Designing a nanobody against a Bacteroidota HMA domain

The target is an HMA domain-containing protein from Bacteroidota: MAQQIKLKTNVKCGACVTAITPAMNALNASHWEVDLKSPDRILTVEGETAAAEIMAALEKSGYKGESI

The starting binder is a nanobody, numbered sequentially along its chain: QVKLEESGGGLVQAGGSLRLSCAASGRSLDDYDYGWFRQTPGKERELVAAISSSGDYTHYADSVKGRFTISRDNAKSTVYLQMNSLKPEDTAVYYCAAVDEENLKPYWGPGTQVTVSS

The two are predicted to dock like this:
């Protein structure tokens, strides 16, 4: 079964999603998406990626994530 | 499809200012979030500043906070980047990006060179 991890983020808009995309695509994840309609900007990541790796990818891109 | 063209780049001494413009055509400015990105040779594009379609949200890279300001003028279909207190490390090709939040596909302009001399 694919694992699913959700994080609160400070990703605010579509250009912010573009900004994080290179680091997120470098993760070993089968899927990721940001819910820009949610107030917490929830990032969902599926696959064999640890929460710490996801948080590091966000920080490398200038953003922050918080485990739910 | 939206079409983007940047202008306002050039050579400036450290401590100087430039204002970049990104003219959008083909679609309403309201349909897109916008970002200014920059790229140096051998590195990936990095976000400099972003502004939401409504203008309610802005984001700045830590390296430019307090020096750069993104804005939009819907009547002119233009997004601006005011760059103050420029440093040599700000030297890059600056790209405007338009992003449709429904599909998150970025549309890029051709870029404008900014060179900051010491």
């Amino acid at each position: 079964m694919a694992q699913q991890i959700k994080l609160k983020t400070n990703v605010k808009c579509g250009a912010c999603v573009t900004a994080i995309t290179p680091a997120m695509n470098a993760l070993n994840a089968s899927h990721w998406e940001v819910d820009l309609k949610s107030p917490d900007r929830i990032l969902t990541v599926e696959g064999e990626t640890a929460a710490a790796e996801i948080m590091a990818a966000l920080e490398k891109s200038g953003y922050k994530g918080e485990s739910i | 499809q939206v079409k983007l063209e940047e202008s306002g780049g050039g050579l400036v001494q450290a401590g100087g200012s430039l204002r970049l413009s990104c003219a959008a055509s083909g679609r309403s400015l309201d349909d897109y979030d916008y970002g200014w990105f920059r790229q140096t040779p051998g590195k990936e594009r990095e976000l400099v500043a972003a502004i939401s379609s409504s203008g309610d949200y802005t984001h700045y890279a830590d390296s430019v906070k307090g020096r750069f300001t993104i804005s939009r003028d819907n009547a002119k279909s233009t997004v601006y980047l005011q760059m103050n207190s420029l440093k040599p490390e700000d030297t890059a090709v600056y790209y405007c990006a338009a992003v449709d939040e429904e599909n998150l596909k970025p549309y890029w302009g051709p870029g404008t060179q900014v060179t900051v001399s010491s």

Every structure here, and every verdict on whether a mutation helps, hurts or preserves binding, is computed rather than measured.

1. What does G35Q+A50V, in CDR1 and CDR2, do to the starting design? Prediction: the modelled interaction gets much weaker. Binder Gly35 originally grazes the target's Ala15, while Ala50 lies lightly against its Cys13, Ala15 and Cys16. The mutant has no reliable docked structure. Both mutations add bulk near the start of a target helix, so crowding is a plausible cause, though either could be responsible.

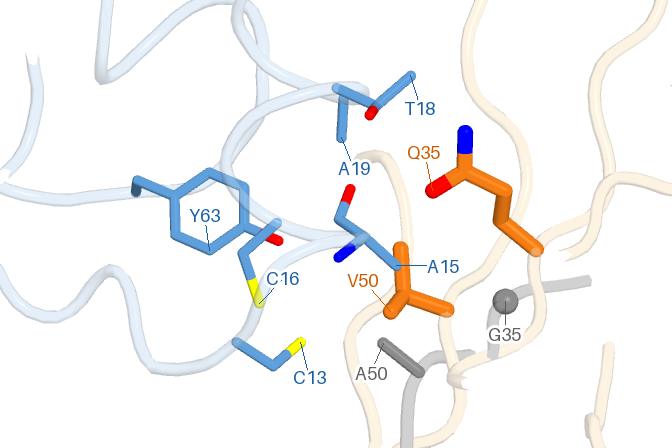
G35Q+A50V near target Cys13, Ala15 and Cys16, with old side chains in gray, new ones in orange and target residues in blue. These views use one predicted model apiece and draw its polar contacts as dashes; the discussion ignores those that don't recur across predictions.

2. How does D33W+V99H, in CDR1 and CDR3, compare with the start? Prediction: it binds far more weakly. The binder's Asp33 rests against target Cys13 and Gly14 and hydrogen bonds to the Gly14 backbone, while Val99 covers Gly14 and Ala15. With two aromatic rings in their place, no convincing complex emerges. Glycine and alanine let a partner come very close, which probably suits compact side chains.

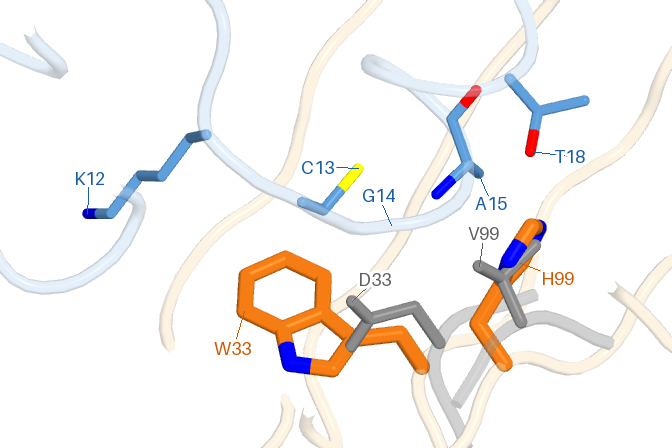
D33W+V99H beside target Cys13, Gly14 and Ala15.

3. And Y57E+V99Q, in CDR2 and CDR3? Prediction: affinity falls sharply. The binder gives up Tyr57, which leans on target Lys12, and Val99, its nonpolar cover for Gly14 and Ala15. Where the mutant would sit is uncertain. Glutamine, like histidine, is larger and more polar than valine and may suit that patch poorly, but its effect can't be separated from that of Glu57.

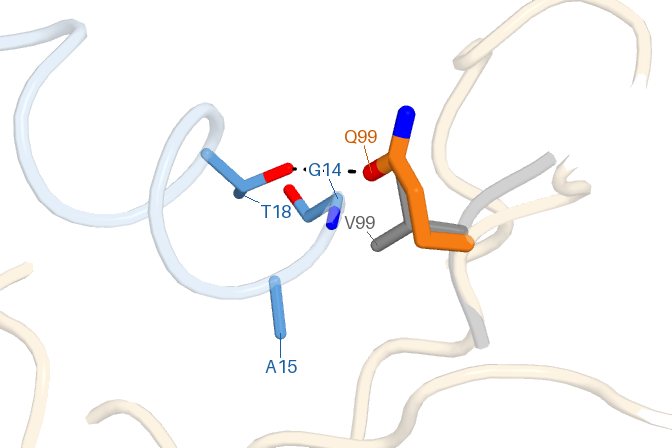
V99Q with target Gly14, Ala15 and Thr18.

4. What happens with I51M+Y57D, both in CDR2? Prediction: the design binds more tightly and becomes the baseline. Binder Asp57 trades the tyrosine's contact with target Lys12 for a salt bridge to Arg41, while Met51 only brushes Cys13, as isoleucine did. The binder also loses Thr58's backbone hydrogen bond to Lys12, Val99's contact with Ala15 and Leu104's packing against Val17. The new charge pair may outweigh those losses, although Met51 could contribute too.

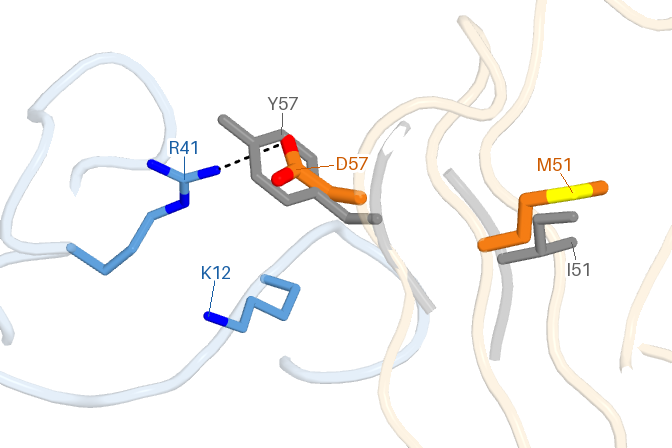
I51M+Y57D with target Lys12 and Arg41.

5. How does this baseline respond to D33E+A50P, in CDR1 and CDR2? Prediction: the modelled interaction becomes far weaker. No dependable binding mode is found. Glutamate keeps the charge of binder Asp33 but reaches farther, which could spoil the hydrogen bond to the target's Gly14 backbone. Proline at 50 removes a backbone NH and may distort the nanobody's strand next to target Cys13, Ala15 and Cys16.

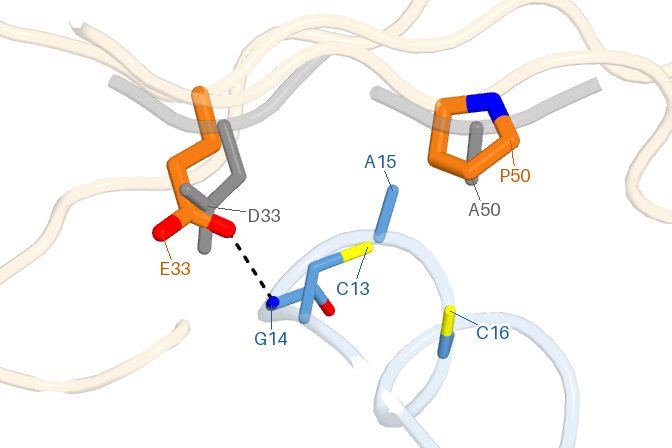
D33E+A50P alongside target Cys13, Gly14, Ala15 and Cys16.

6. What about Y34M+T58I, also in CDR1 and CDR2? Prediction: affinity rises, and both mutations join the baseline. Before and after, binder residue 34 only skims target Ala15, and residue 58 only skims Lys12. The differences lie elsewhere: the binder's His59 now presses on Lys12 and Val99 regains Ala15, while Glu101 lets go of Leu36. The pair may act indirectly, by adjusting how neighboring residues sit.

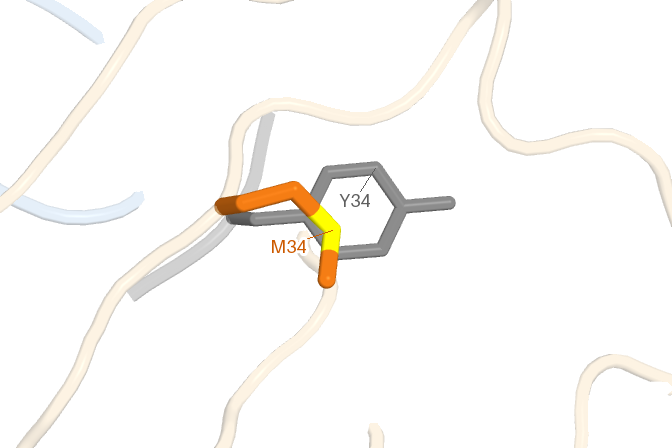
Y34M, with no target residue close enough to be drawn.

7. Does L29I+K105E, in CDR1 and CDR3, make a difference? Prediction: affinity stays about the same, and the baseline is kept. Neither binder position holds a consistent contact with the target, before or after, which may explain why even a charge reversal passes quietly. The binder's Glu101 recovers its contact with target Leu36, to no evident benefit.

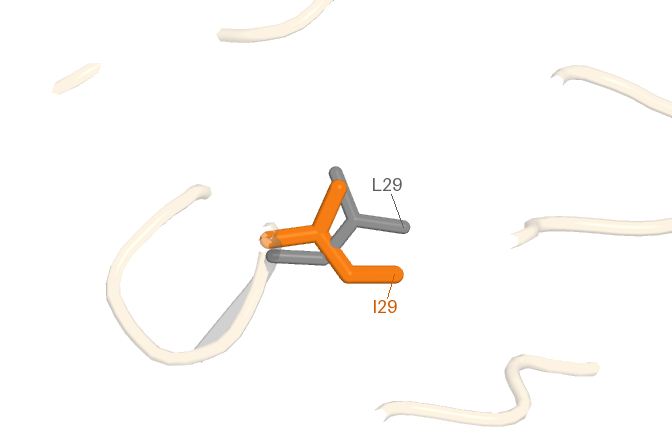
L29I, which has no target residue near enough to show.

8. Where does I58R+P106T, in CDR2 and CDR3, lead? Prediction: this is a much weaker binder. Its Pro106 had nestled against target Thr18, and Thr106 hydrogen bonds to that residue instead. Arg58 remains at the fringe of target Lys12. Losing proline's rigid ring may cost more than a hydrogen bond repays, and a positive charge near lysine may also be unwelcome.

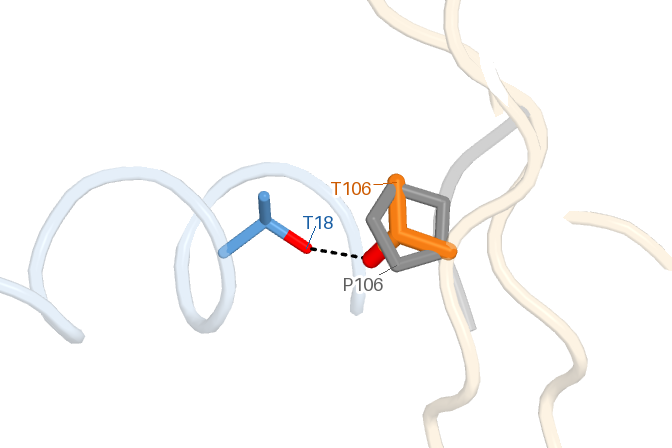
P106T next to target Thr18.

9. What is the effect of D33N+G35L, both in CDR1? Prediction: the modelled interaction weakens greatly. The mutant can't be placed on the target with confidence. Asparagine is about the size of binder Asp33 but lacks its charge, and is likely a poorer partner for the target's Gly14 backbone. Leucine, meanwhile, adds a sizeable side chain where Gly35 had none, close to target Ala15. Either could be enough.

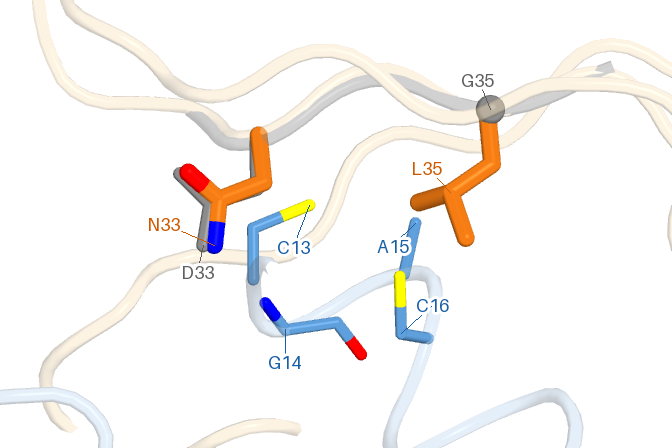
D33N+G35L laid onto the earlier design's pose, with target Cys13, Gly14, Ala15 and Cys16.

10. How does D57K+H59I fare in CDR2? Prediction: affinity drops steeply. In the baseline, binder Asp57 pairs with target Arg41, and His59 fits against Lys12, Cys16 and Tyr63. The mutant settles into no trustworthy arrangement. Lysine would bring a positive charge toward an already positive patch, and branched isoleucine may not fill the space the way a flat ring does.

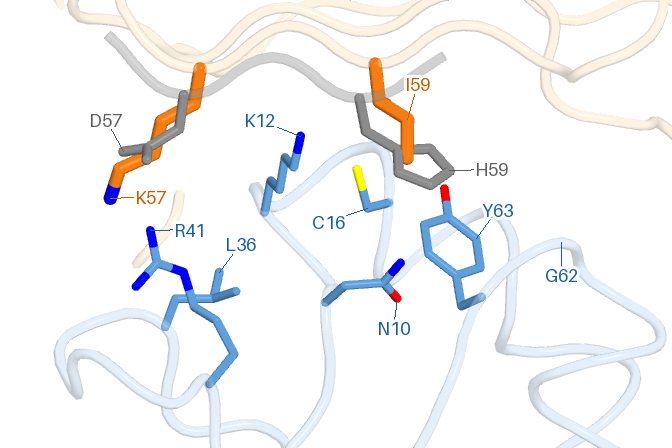
D57K+H59I among target Lys12, Cys16, Arg41 and Tyr63.

11. What comes of D33S+A50F, in CDR1 and CDR2? Prediction: the design binds much more weakly. Its position on the target is unresolved. Serine may be too short to reproduce binder Asp33's hold on the target's Gly14 backbone, while phenylalanine is far larger than the alanine beside Cys13, Ala15 and Cys16. Valine, proline and phenylalanine at 50 all fit the idea of limited room, though each comes with a second mutation.

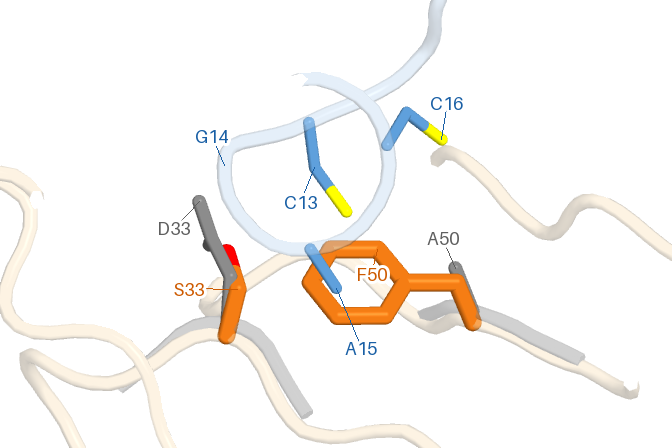
D33S+A50F superimposed on the earlier design's pose, near target Cys13, Gly14, Ala15 and Cys16.

12. What does D57E+P106R, in CDR2 and CDR3, bring? Prediction: a large fall in affinity. Binder Glu57 keeps the salt bridge to target Arg41, and Arg106 still lies against Thr18, although Val99 slips off Ala15. Such modest contact changes don't explain a loss this big. One possibility is that proline helps shape CDR3 in a way flexible arginine can't.

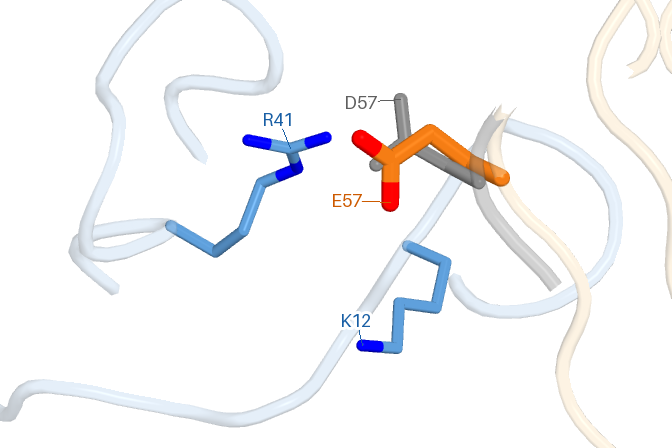
D57E with target Lys12 and Arg41.

13. And D57Y+P106E, at the same two positions? Prediction: the modelled interaction is much weaker. Binder Tyr57 returns to target Lys12, giving up the salt bridge to Arg41. His59 leaves Lys12 and Cys16 and gains a hydrogen bond to the target's Gly62 backbone. Glu106 both touches and hydrogen bonds to Thr18. The lost charge pair probably matters, but so may the proline, since all three designs replacing it fare badly.

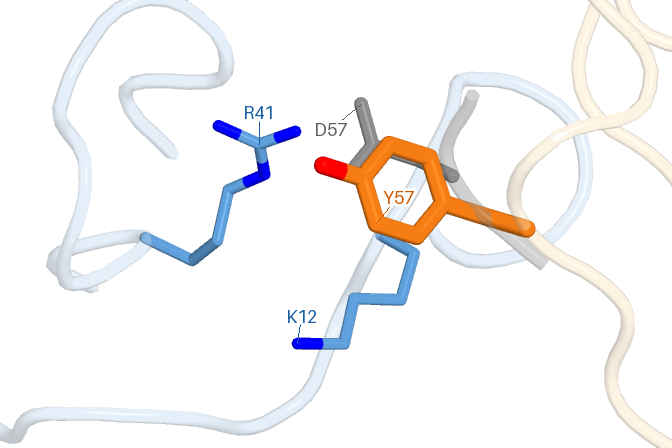
D57Y beside target Lys12 and Arg41.

14. How does D33P+H59W, in CDR1 and CDR2, turn out? Prediction: it is a far weaker binder. No credible complex is obtained. Proline has no side-chain acceptor to take over binder Asp33's hydrogen bond to target Gly14. Tryptophan may be too large for the spot His59 occupies among the target's Lys12, Cys16 and Tyr63.

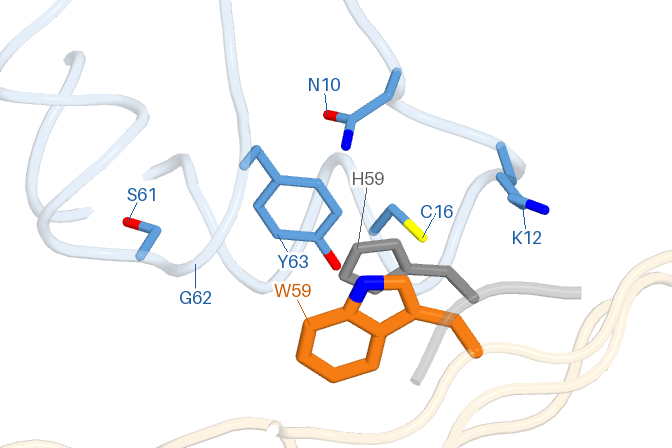
H59W with target Lys12, Cys16, Gly62 and Tyr63.

15. What follows from H59K+L104A, in CDR2 and CDR3? Prediction: affinity falls a long way. Binder Lys59 keeps histidine's contacts with target Lys12, Cys16 and Tyr63, and adds a hydrogen bond to the Gly62 backbone. Ala104 loses leucine's light touch on target Gly14, Val17, Thr18 and Leu36, and framework Leu47 comes away from Tyr63. Repulsion between the two lysines, or the missing leucine surface, could be behind the drop.

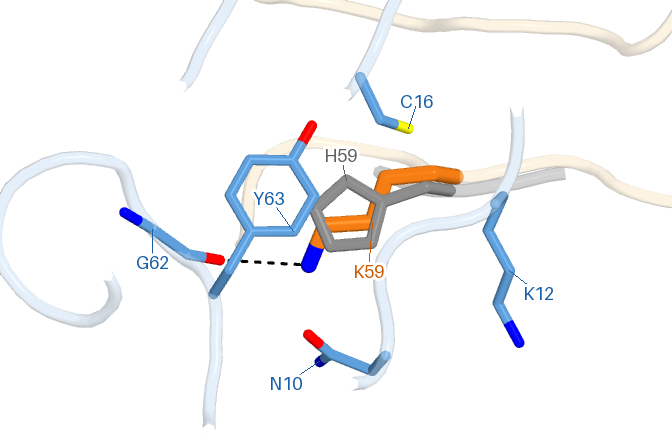
H59K near target Lys12, Cys16, Gly62 and Tyr63.

16. What does S52G+D56E do in CDR2? Prediction: the modelled interaction gets stronger, and the pair is carried forward. Binder residue 52 still just grazes target Cys13, and residue 56 has no lasting contact in either form. Nearby, Asp57 now rests against Lys12 while keeping its salt bridge to Arg41, though Leu47 loses Tyr63. A subtle reshaping of the loop may be responsible, but neither mutation can be credited alone.

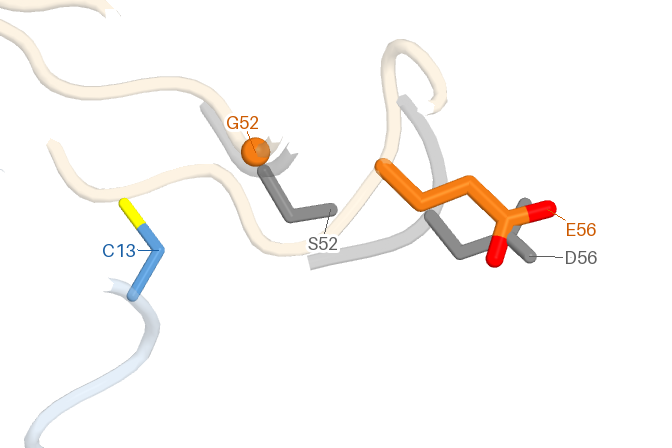
S52G+D56E with target Cys13.

The best design overall carries Y34M+I51M+S52G+D56E+Y57D+T58I. It is predicted to bind far more tightly than the start, and its interface is modelled with confidence.

Its sequence is: QVKLEESGGGLVQAGGSLRLSCAASGRSLDDYDMGWFRQTPGKERELVAAMGSSGEDIHYADSVKGRFTISRDNAKSTVYLQMNSLKPEDTAVYYCAAVDEENLKPYWGPGTQVTVSS

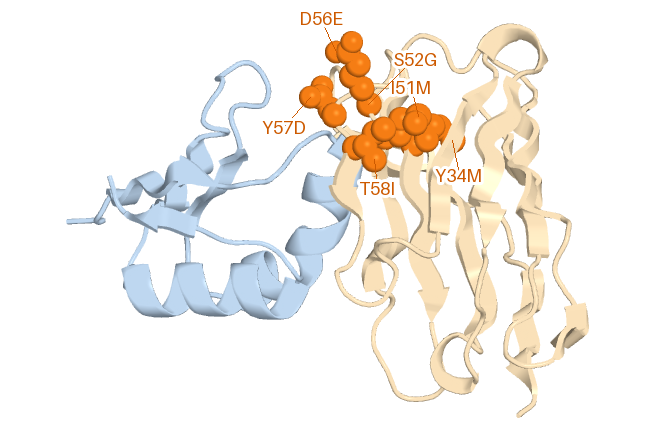
The whole final complex, with the target in pale blue, the binder in pale orange and the side chains that differ from the start as orange spheres.

So what does this target want? The predictions favor a close fit around its Cys13, Gly14 and Ala15, with binder Asp33 hydrogen bonding to the Gly14 backbone and a compact, nonpolar Val99 alongside. Binder Gly35 and Ala50 seem best left small. Along the target's helix, Thr18 and Ala19 are met by nonpolar and aromatic side chains: CDR3's Pro106 and the framework's Phe37, Leu47 and Trp108, the last three never varied.

At the target's positively charged Lys12 and Arg41, the predictions favor a short acidic residue, binder Asp57, with the ring of His59 set against Lys12, Cys16 and Tyr63. The other retained mutations barely reach the target, if at all, so any help they give is probably indirect.

The predictions argue against replacing binder Asp33, Val99, His59 or Pro106, adding bulk at 35 or 50, or placing positive charge at 57 to 59. A new hydrogen bond is no guarantee of tighter predicted binding. Because every design changes two residues, these preferences are inferences from pairs rather than verdicts on single mutations.